# Fitting a helical minibinder to the loops of a phosphoesterase

How can a helix grip a surface made of loops? This site on a Nitrososphaerota phosphoesterase mixes nonpolar side chains, positive charges and exposed backbone, so a binder must cover greasy surface without stranding polar groups away from water.

The target sequence: MKLVMIKVVVLSDSHTSSLDSLPSKILDELSGADWVIHAGDFTEDRLVKELKAHGNFKGVHGNMDSPSVKALLPETELFELGGFLVGVCHPAEGGPPIRIESRIRERFGSVNIIVYGHTHKPKKEVREGILYFNPGSATGAWPAPYASYGILEIREAVEAKIVRL

The starting binder: SAAEAERRLQRSANRLYNEMQRLIQALRAGAPGVRAKLRRIERLIRRFERLVENSSSPDRPDYAYWIRRFREAYDRYARQLQ

A model of the two together, with the target as the first chain:
């Protein structure tokens, strides 16, 4: 039985150059986070480097990312947190969010949580035992309905929430 | 084929989505060439509309929703540049 909770701050589609350009509430959340995940479209390498300095960071590049960001980060990530397999992707070929979940699923074999970006639409949905989690756009970039980020709390189970800014 | 037509529609939507984001990024940065990007976006919207109009895709209502979203954004930014 796990007694310790792992707190993950989940960001995507920030479309900005630095940490200082993110909403201040996100900066506060980062100071208390065990892990940070960013699902792509940062879009500058400075922001990538600043998030990596957090220590426990996983990120993927997206279609709007600069060549330097694409050189720093993989196209997909798959890793384990607290006994759960976490996949991360930026489904750029999906365009607007039309039938995107099946295309996301095809990118991973065994997986428990899929964190994804690109659509700027925050979404939390379980399908066939897999949590599909899009934190939305950290800065509310068009076409996001609002600025938002995600939190995953991992213990014996995973709790996911989207925080509107 | 129907699959090829669907892929064409998806690629058109994706290109337009990305070009709109590039316009917005350029506007925030004060970059040159935003009027040219806006004219390109208008042409891409018209192409997308034609593809959707001729489509038998079961997702046609979702594509129509996005036509409205693209048009609303275009109108907003076109007004800002006048």
């Amino acid at each position: 039985m796990k007694l310790v909770m792992i707190k993950v701050v989940v960001l995507s589609d920030s479309h900005t150059s630095s940490l200082d350009s993110l909403p201040s509430k996100i900066l506060d959340e980062l100071s208390g986070a065990d892990w940070v995940i960013h699902a792509g479209d940062f879009t500058e390498d400075r922001l990538v480097k600043e998030l990596k300095a957090h220590g426990n960071f996983k990120g993927v590049h997206g279609n709007m990312d600069s060549p330097s960001v694409k050189a720093l980060l993989p196209e997909t990530e798959l890793f384990e947190l607290g006994g759960f397999l976490v996949g991360v992707c930026h489904p750029a070929e999906g365009g607007p969010p039309i039938r995107i979940e099946s295309r996301i699923r095809e990118r991973f074999g065994s997986v428990n949580i899929i964190v994804y970006g690109h659509t700027h639409k925050p979404k939390k949905e379980v399908r066939e035992g897999i949590l599909y989690f899009n934190p939305g756009s950290a800065t509310g970039a068009w076409p996001a309905p609002y600025a938002s980020y995600g939190i995953l709390e991992i213990r014996e189970a995973v709790e996911a929430k989207i925080v509107r800014l | 084929s129907a699959a090829e037509a669907e892929r064409r529609l998806q690629r058109s939507a994706n290109r337009l989505y990305n070009e709109m984001q590039r316009l917005i990024q350029a506007l925030r940065a004060g970059a040159p060439g935003v009027r040219a990007k806006l004219r390109r976006i208008e042409r891409l919207i018209r192409r997308f509309e034609r593809l959707v109009e001729n489509s038998s895709s079961p997702d046609r209502p979702d594509y129509a929703y996005w036509i409205r979203r693209f048009r609303e954004a275009y109108d907003r930014y076109a007004r800002q540049l006048q």

Every structure and binding outcome here is computed, and none comes from an experiment. Each trial mutates the current lead, the best design so far. The binder has 82 residues, so higher numbers always belong to the target.

## The two contacting helices

At the start, binder Ala13 touches target Pro96 and binder Asp62 touches Ile98, while its Tyr65 and Tyr77 make no lasting contact. Does Ala13Leu/Asp62Glu/Tyr65Trp/Tyr77Phe retain, exceed or fall short of the starting binding? It is predicted to exceed it, and becomes the current lead.

The pose shifts. Leu13 lies against Pro97 and Ile98, Glu62 adds a salt bridge to Lys121, Trp65 covers Lys121 and Pro145, and Phe77 stays out of contact. Longer side chains plausibly reach more of the site, though no single mutation can take the credit.

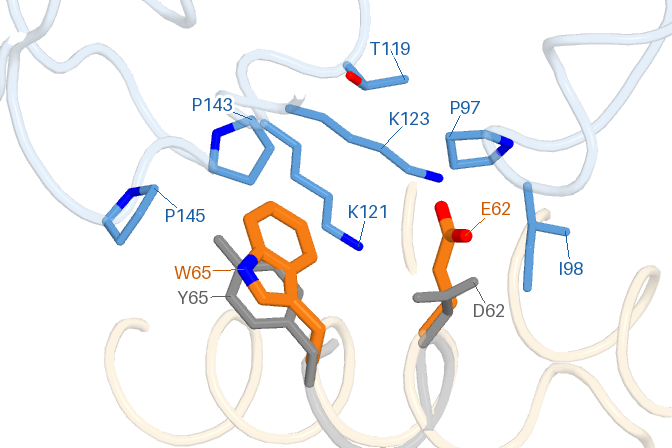
Asp62Glu/Tyr65Trp near target Ile98, Lys121 and Pro145, with the old binder laid onto the new pose, old side chains gray, new ones orange and target residues blue. Each close-up shows one of several predicted models, with close polar atoms joined by dashes; the description keeps to bonds found in a majority of the models.

In the binder's loop, Ser57 grazes Arg99, and Asp59 pairs with it while touching Ile98. Binder Arg69 hydrogen-bonds to the target backbone from Trp142 to Ala144, and Ala73 rests on Trp142. What does Ser57Glu/Asp59Tyr/Arg69Phe/Ala73Gln mean for binding? Predicted binding is greatly reduced. The variant cannot be placed reliably, so its contacts are unknown, but phenylalanine cannot supply arginine's side-chain hydrogen bonds.

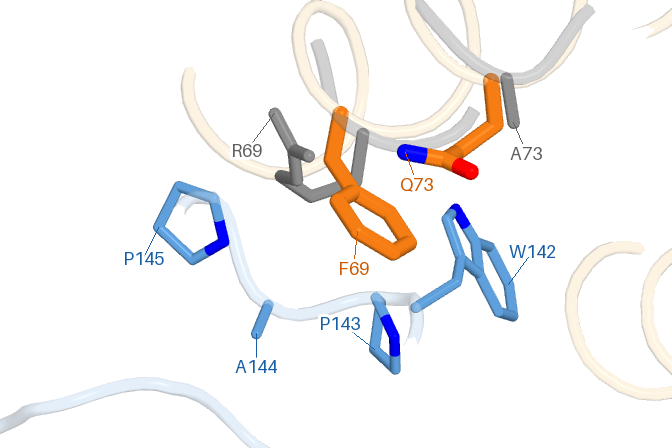
Arg69Phe/Ala73Gln laid onto the earlier pose, beside target Trp142 to Pro145.

Binder Leu13 touches Pro97 and Ile98, Asn14 touches Pro96, and Met20 and Phe70 meet Trp142. Would binding be better or worse after Leu13Met/Asn14Glu/Met20Phe/Phe70Tyr? Much worse, by prediction. All four keep their partners, but binder Tyr17 and Gln21 lose Trp142, suggesting that added bulk disturbs the fit around that ring.

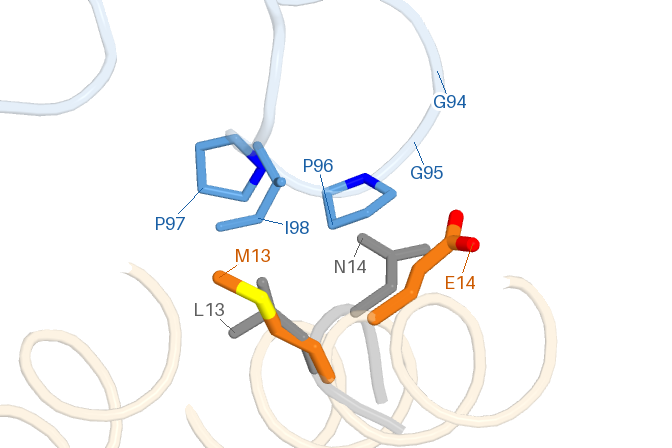
Leu13Met/Asn14Glu beside target Gly94 to Ile98.

## Around target Ile98 and Arg99

Binder Glu6 forms a salt bridge with Arg99, and Tyr63 leans on Ile98. Does Glu6Val/Tyr63Ile damage the interface? Yes, binding is expected to suffer. Neither shorter side chain holds a contact, and binder Trp66 loses its hydrogen bond to the Pro97 backbone. Either mutation could be responsible.

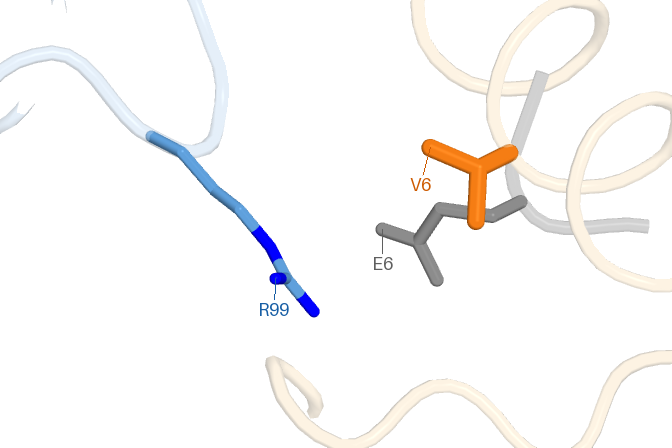
Glu6Val beside target Arg99.

Binder Asp59 pairs with Arg99 and, like Tyr63, touches Ile98. Does Asp59Glu/Tyr63Arg match, exceed or fall short of the current lead? Its computed binding falls far short. Both positions keep their contacts, but the Glu62 bridge to target Lys121 and the Trp66 bond to target Pro97 disappear. A new positive charge near Arg99 may be unwelcome.

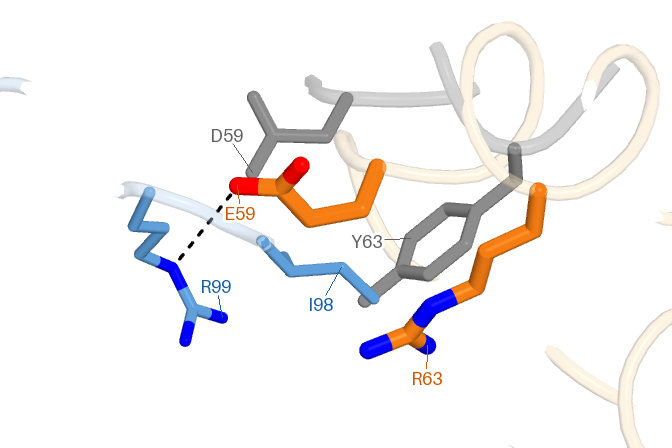
Asp59Glu/Tyr63Arg beside target Ile98 and Arg99.

Binder Ser57 only brushes Arg99, while Phe70 sits against Trp142. What follows from Ser57Pro/Phe70Tyr? Modelled binding drops sharply. Pro57 makes no lasting contact, and although Tyr70 still meets Trp142, binder Gln21 loses it. Both trials containing Phe70Tyr fare badly, hinting that a hydroxyl suits this nonpolar contact poorly, though proline could also strain the loop.

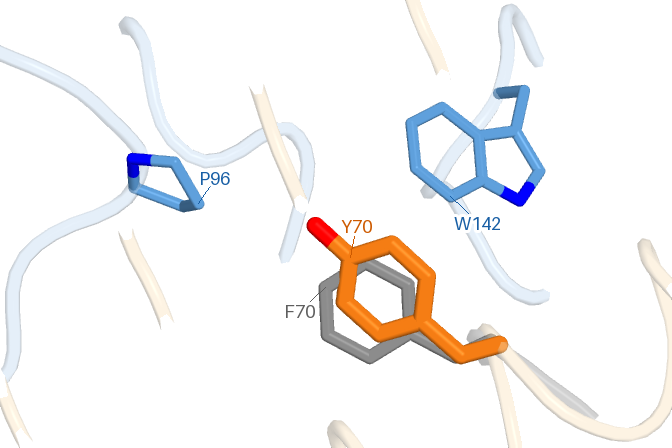
Phe70Tyr with target Pro96 and Trp142.

Binder Leu13 and Tyr63 both touch Ile98, and Leu13 also meets Pro97. Is binding better or worse with Leu13Tyr/Tyr63Phe? Worse, the prediction suggests. Tyr13 trades Ile98 for Pro96, Phe63 keeps Ile98, and binder Trp66 and Arg69 each lose a hydrogen bond to the target backbone. The larger ring at 13 or the missing hydroxyl at 63 may unsettle the fit.

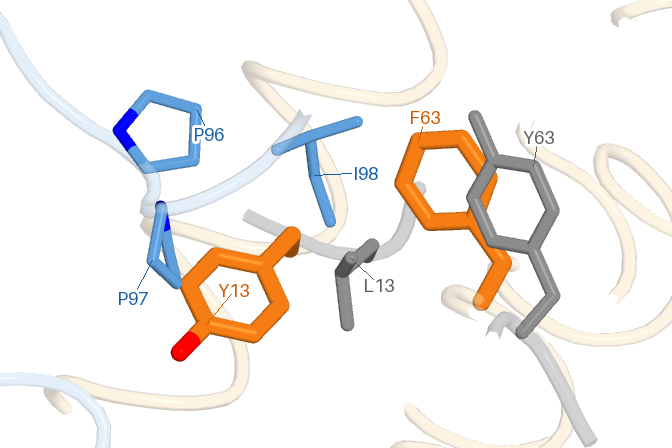
Leu13Tyr/Tyr63Phe beside target Pro96, Pro97 and Ile98.

Binder Glu62 touches Ile98 and pairs with Lys121. Does Glu62Ala harm the interface? Yes, predicted binding weakens. Alanine reaches neither partner, and new contacts from the binder's first helix do not compensate. This lone mutation shows that the glutamate contributes, probably through both reach and charge.

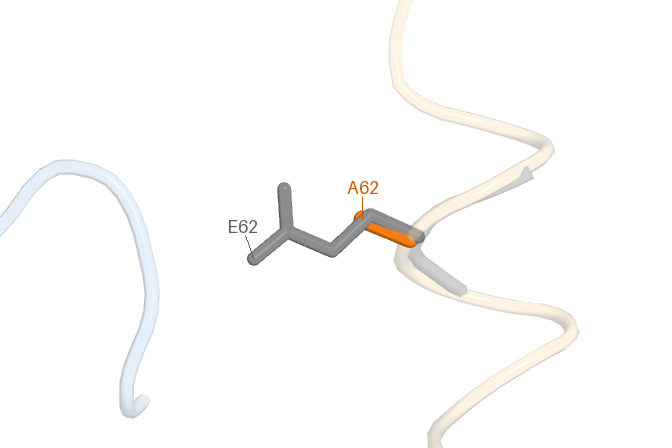
Glu62Ala with the old binder laid onto the new pose and no target residue close enough to draw.

## From target Arg99 to the Trp142 loop

Binder Asp59 pairs with Arg99, while Arg69 bonds to the backbone of the Trp142 loop. Does Asp59Ser/Arg69Val retain, exceed or fall short of the current lead's binding? It falls short in the prediction. Ser59 hydrogen-bonds to Arg99, and Val69 merely touches Trp142. The lost backbone bonds are a likely cost.

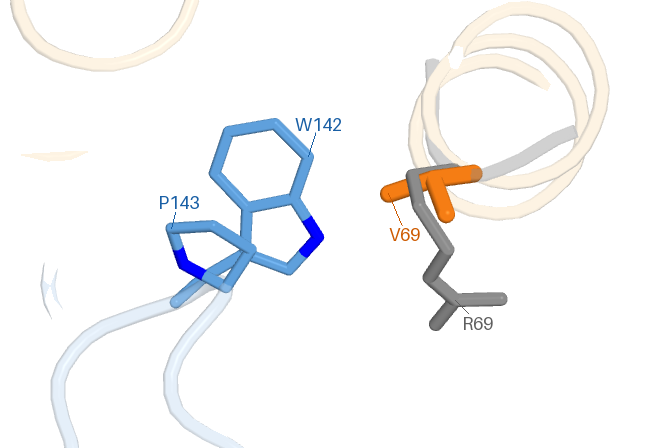
Arg69Val near target Trp142 and Pro143, with the old binder laid onto the new pose.

Binder Gln10 lies against Pro96 and Ile98, and Gln21 against Trp142. What is the consequence of Gln10Glu/Gln21His? Predicted binding is enhanced, and both mutations join the current lead. Glu10 keeps Pro96 and gains a salt bridge to Arg99, while His21 stays on Trp142. The added charge pair is an appealing explanation, but histidine's ring may help too.

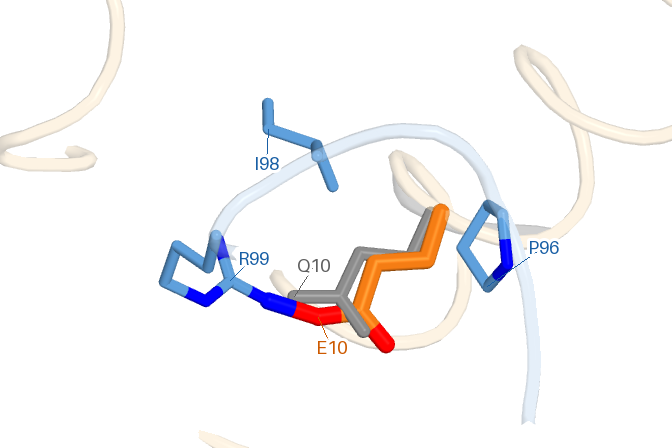
Gln10Glu with target Pro96, Ile98 and Arg99.

Binder Asn14 touches only Pro96, and Arg69 holds the Trp142 loop by its backbone. Would Asn14Trp/Arg69Trp bind better or worse? Far worse, as modelled. Trp14 spreads over Gly94 to Pro97 and His118, while Trp69 keeps only the Pro143 hydrogen bond. Broader contact apparently fails to repay the lost bonds or the added bulk.

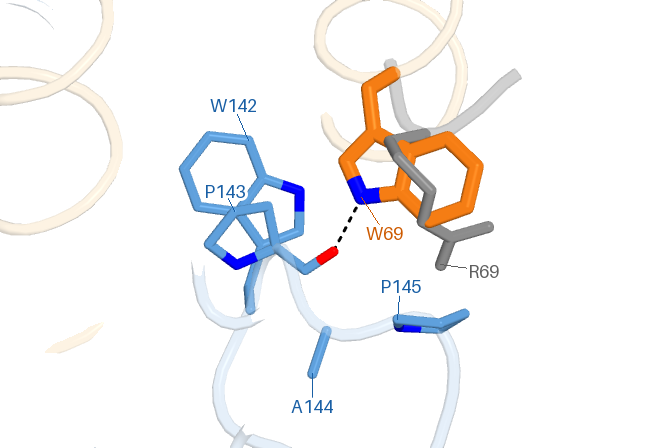
Arg69Trp beside target Trp142 to Pro145.

Binder Leu13 touches Pro97 and Ile98, Ile24 and Ala73 touch Trp142, and Trp66 spans Pro97 and Pro143. Does Leu13Tyr/Ile24Phe/Trp66Ile/Ala73Ser damage the interface? Yes, binding is expected to suffer badly.

The pose shifts. Tyr13, Phe24 and Ser73 all find contacts, but Ile66 reaches only Ile98, and binder Glu6 and Glu10 lose their bridges to Arg99. Removing a ring that links two target loops may be the main cost, though four mutations leave this uncertain.

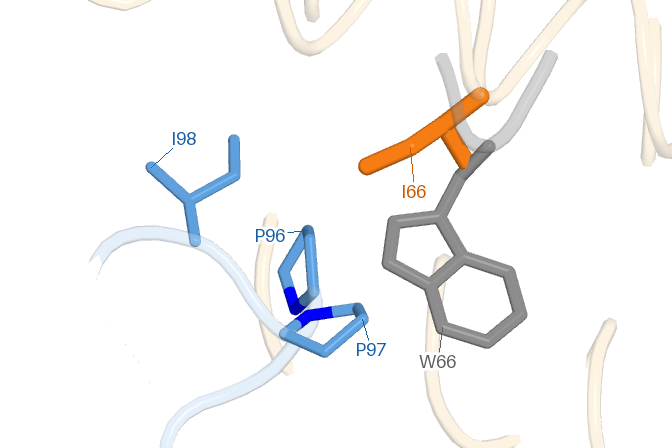
Trp66Ile near target Pro96, Pro97 and Ile98, with the old binder laid onto the new pose.

Binder Ile24 rests on Trp142, whose loop Arg69 grips. Does Ile24Leu/Arg69Leu equal, surpass or trail the current lead? Its predicted binding trails far behind. Leu24 keeps its contact, but Leu69 only skims Trp142 and Pro143. Every Arg69 replacement appears in a losing variant, which points to its hydrogen bonds, although none is tested alone.

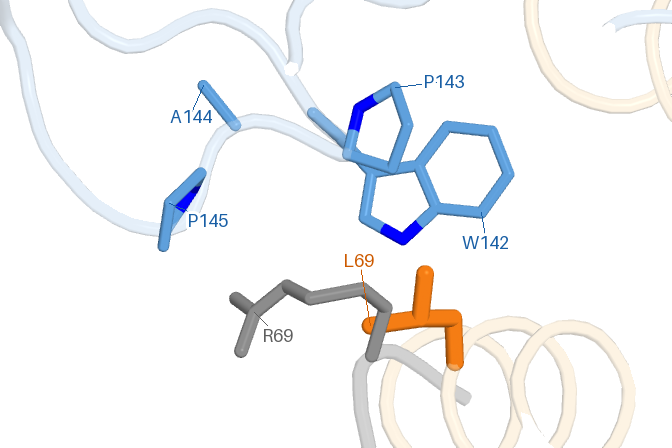
Arg69Leu beside target Trp142 to Pro145.

Binder Ala73 sets its methyl group against Trp142. What does Ala73Gly do to binding? Computed binding improves, and the mutation is carried forward. Gly73 hardly meets the ring, while binder Glu10 settles against Arg99 and Glu62 gains a bridge to Lys123. Glycine usually costs helix stability, but here the extra room may let the binder seat better.

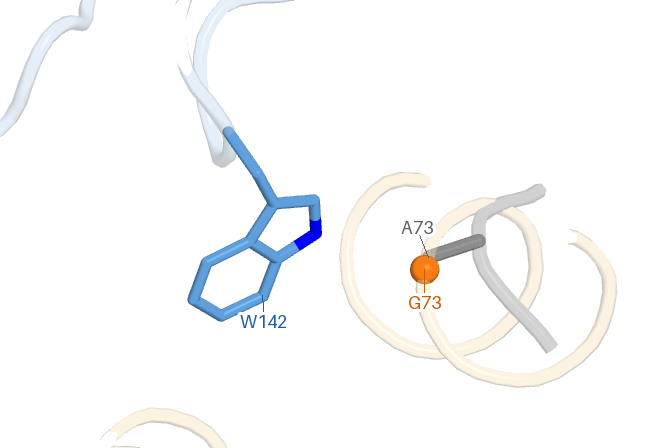
Ala73Gly beside target Trp142.

## The binder's first helix and loop

Binder Glu10 and Asp59 both form salt bridges with Arg99. Would the binder hold the target more or less tightly after Glu10Asp/Asp59Leu? Neither: binding is predicted to be similar, and the current lead stays. Asp10 keeps its bridge, while Leu59 simply lies against Arg99. The charge at 59 seems dispensable, perhaps because other acids already serve that arginine.

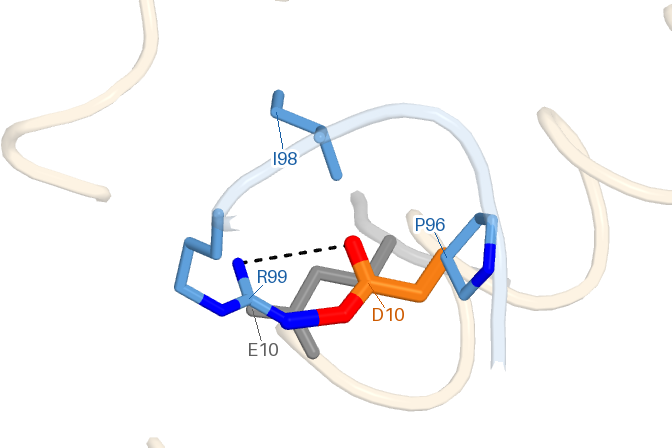
Glu10Asp with target Pro96, Ile98 and Arg99.

Binder Asn14 touches Pro96, and Asp59 still pairs with Arg99. Does Asn14Leu/Asp59Ser hurt the interface? No, binding is expected to benefit, and this becomes the current lead. Leu14 offers Pro96 a nonpolar partner, while Ser59 touches Ile98 and hydrogen-bonds to Arg99. Either may help, and the result suggests that Arg69Val was the liability when Asp59Ser appeared earlier.

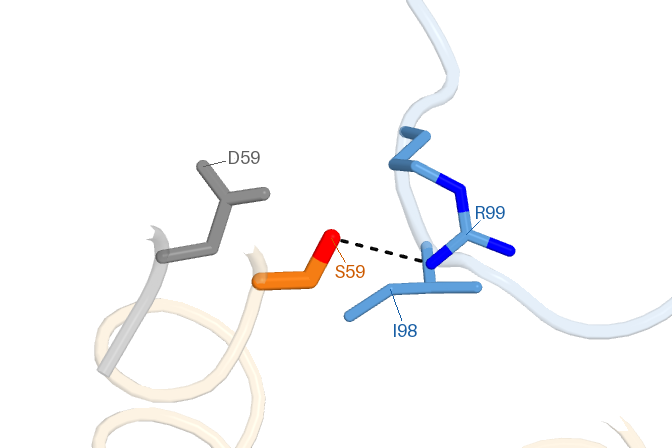
Asp59Ser beside target Ile98 and Arg99.

Binder Arg15 has no lasting partner on the target. Does Arg15Ala retain, exceed or fall short of the current lead's binding? It retains about the same predicted binding and is not adopted. Ala15 makes no contact either, which probably explains the indifference.

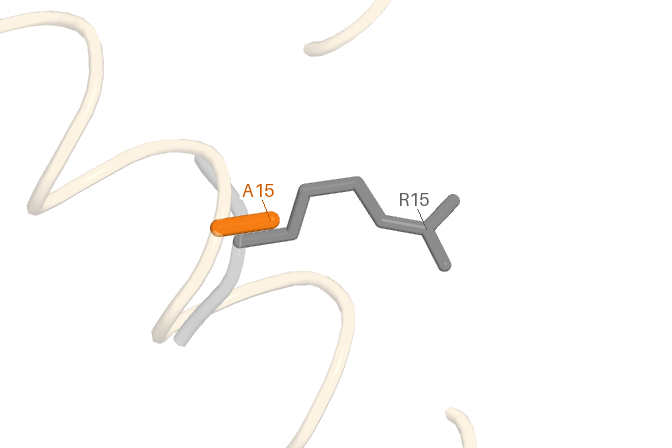
Arg15Ala, with no target residue near enough to draw.

## The whole interface

The best design is the one produced by the Asn14Leu/Asp59Ser trial, and it is predicted to bind far better than the start. It carries Gln10Glu/Ala13Leu/Asn14Leu/Gln21His/Asp59Ser/Asp62Glu/Tyr65Trp/Ala73Gly/Tyr77Phe.

Its sequence: SAAEAERRLERSLLRLYNEMHRLIQALRAGAPGVRAKLRRIERLIRRFERLVENSSSPSRPEYAWWIRRFREGYDRFARQLQ

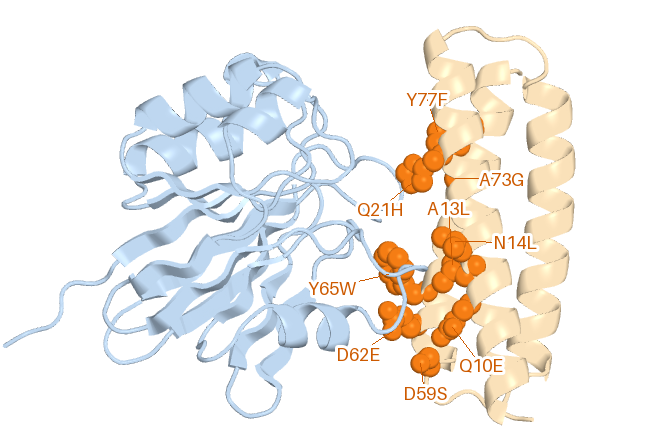
The final complex, with the target pale blue, the binder pale orange and side chains that differ from the start as orange spheres.

Along target Pro96 to Arg99, the predictions favor leucines at binder positions 13 and 14 against the prolines, Tyr63 and a long acidic Glu62 against Ile98, and acids at 6 and 10 for Arg99. A small, neutral serine suffices at 59.

Around target Trp142, they favor the binder's Met20, His21, Ile24, Phe70 and Phe77, with glycine leaving room at 73. Binder Trp66 links Pro97 to Pro143, Arg69 hydrogen-bonds to the loop backbone, and Trp65 covers Lys121.

They disfavor trimming Glu62 to alanine. With less certainty, because these mutations come in combinations, they also disfavor replacing binder Glu6, Tyr63, Trp66 or Arg69, or placing tyrosine at 13 or 70.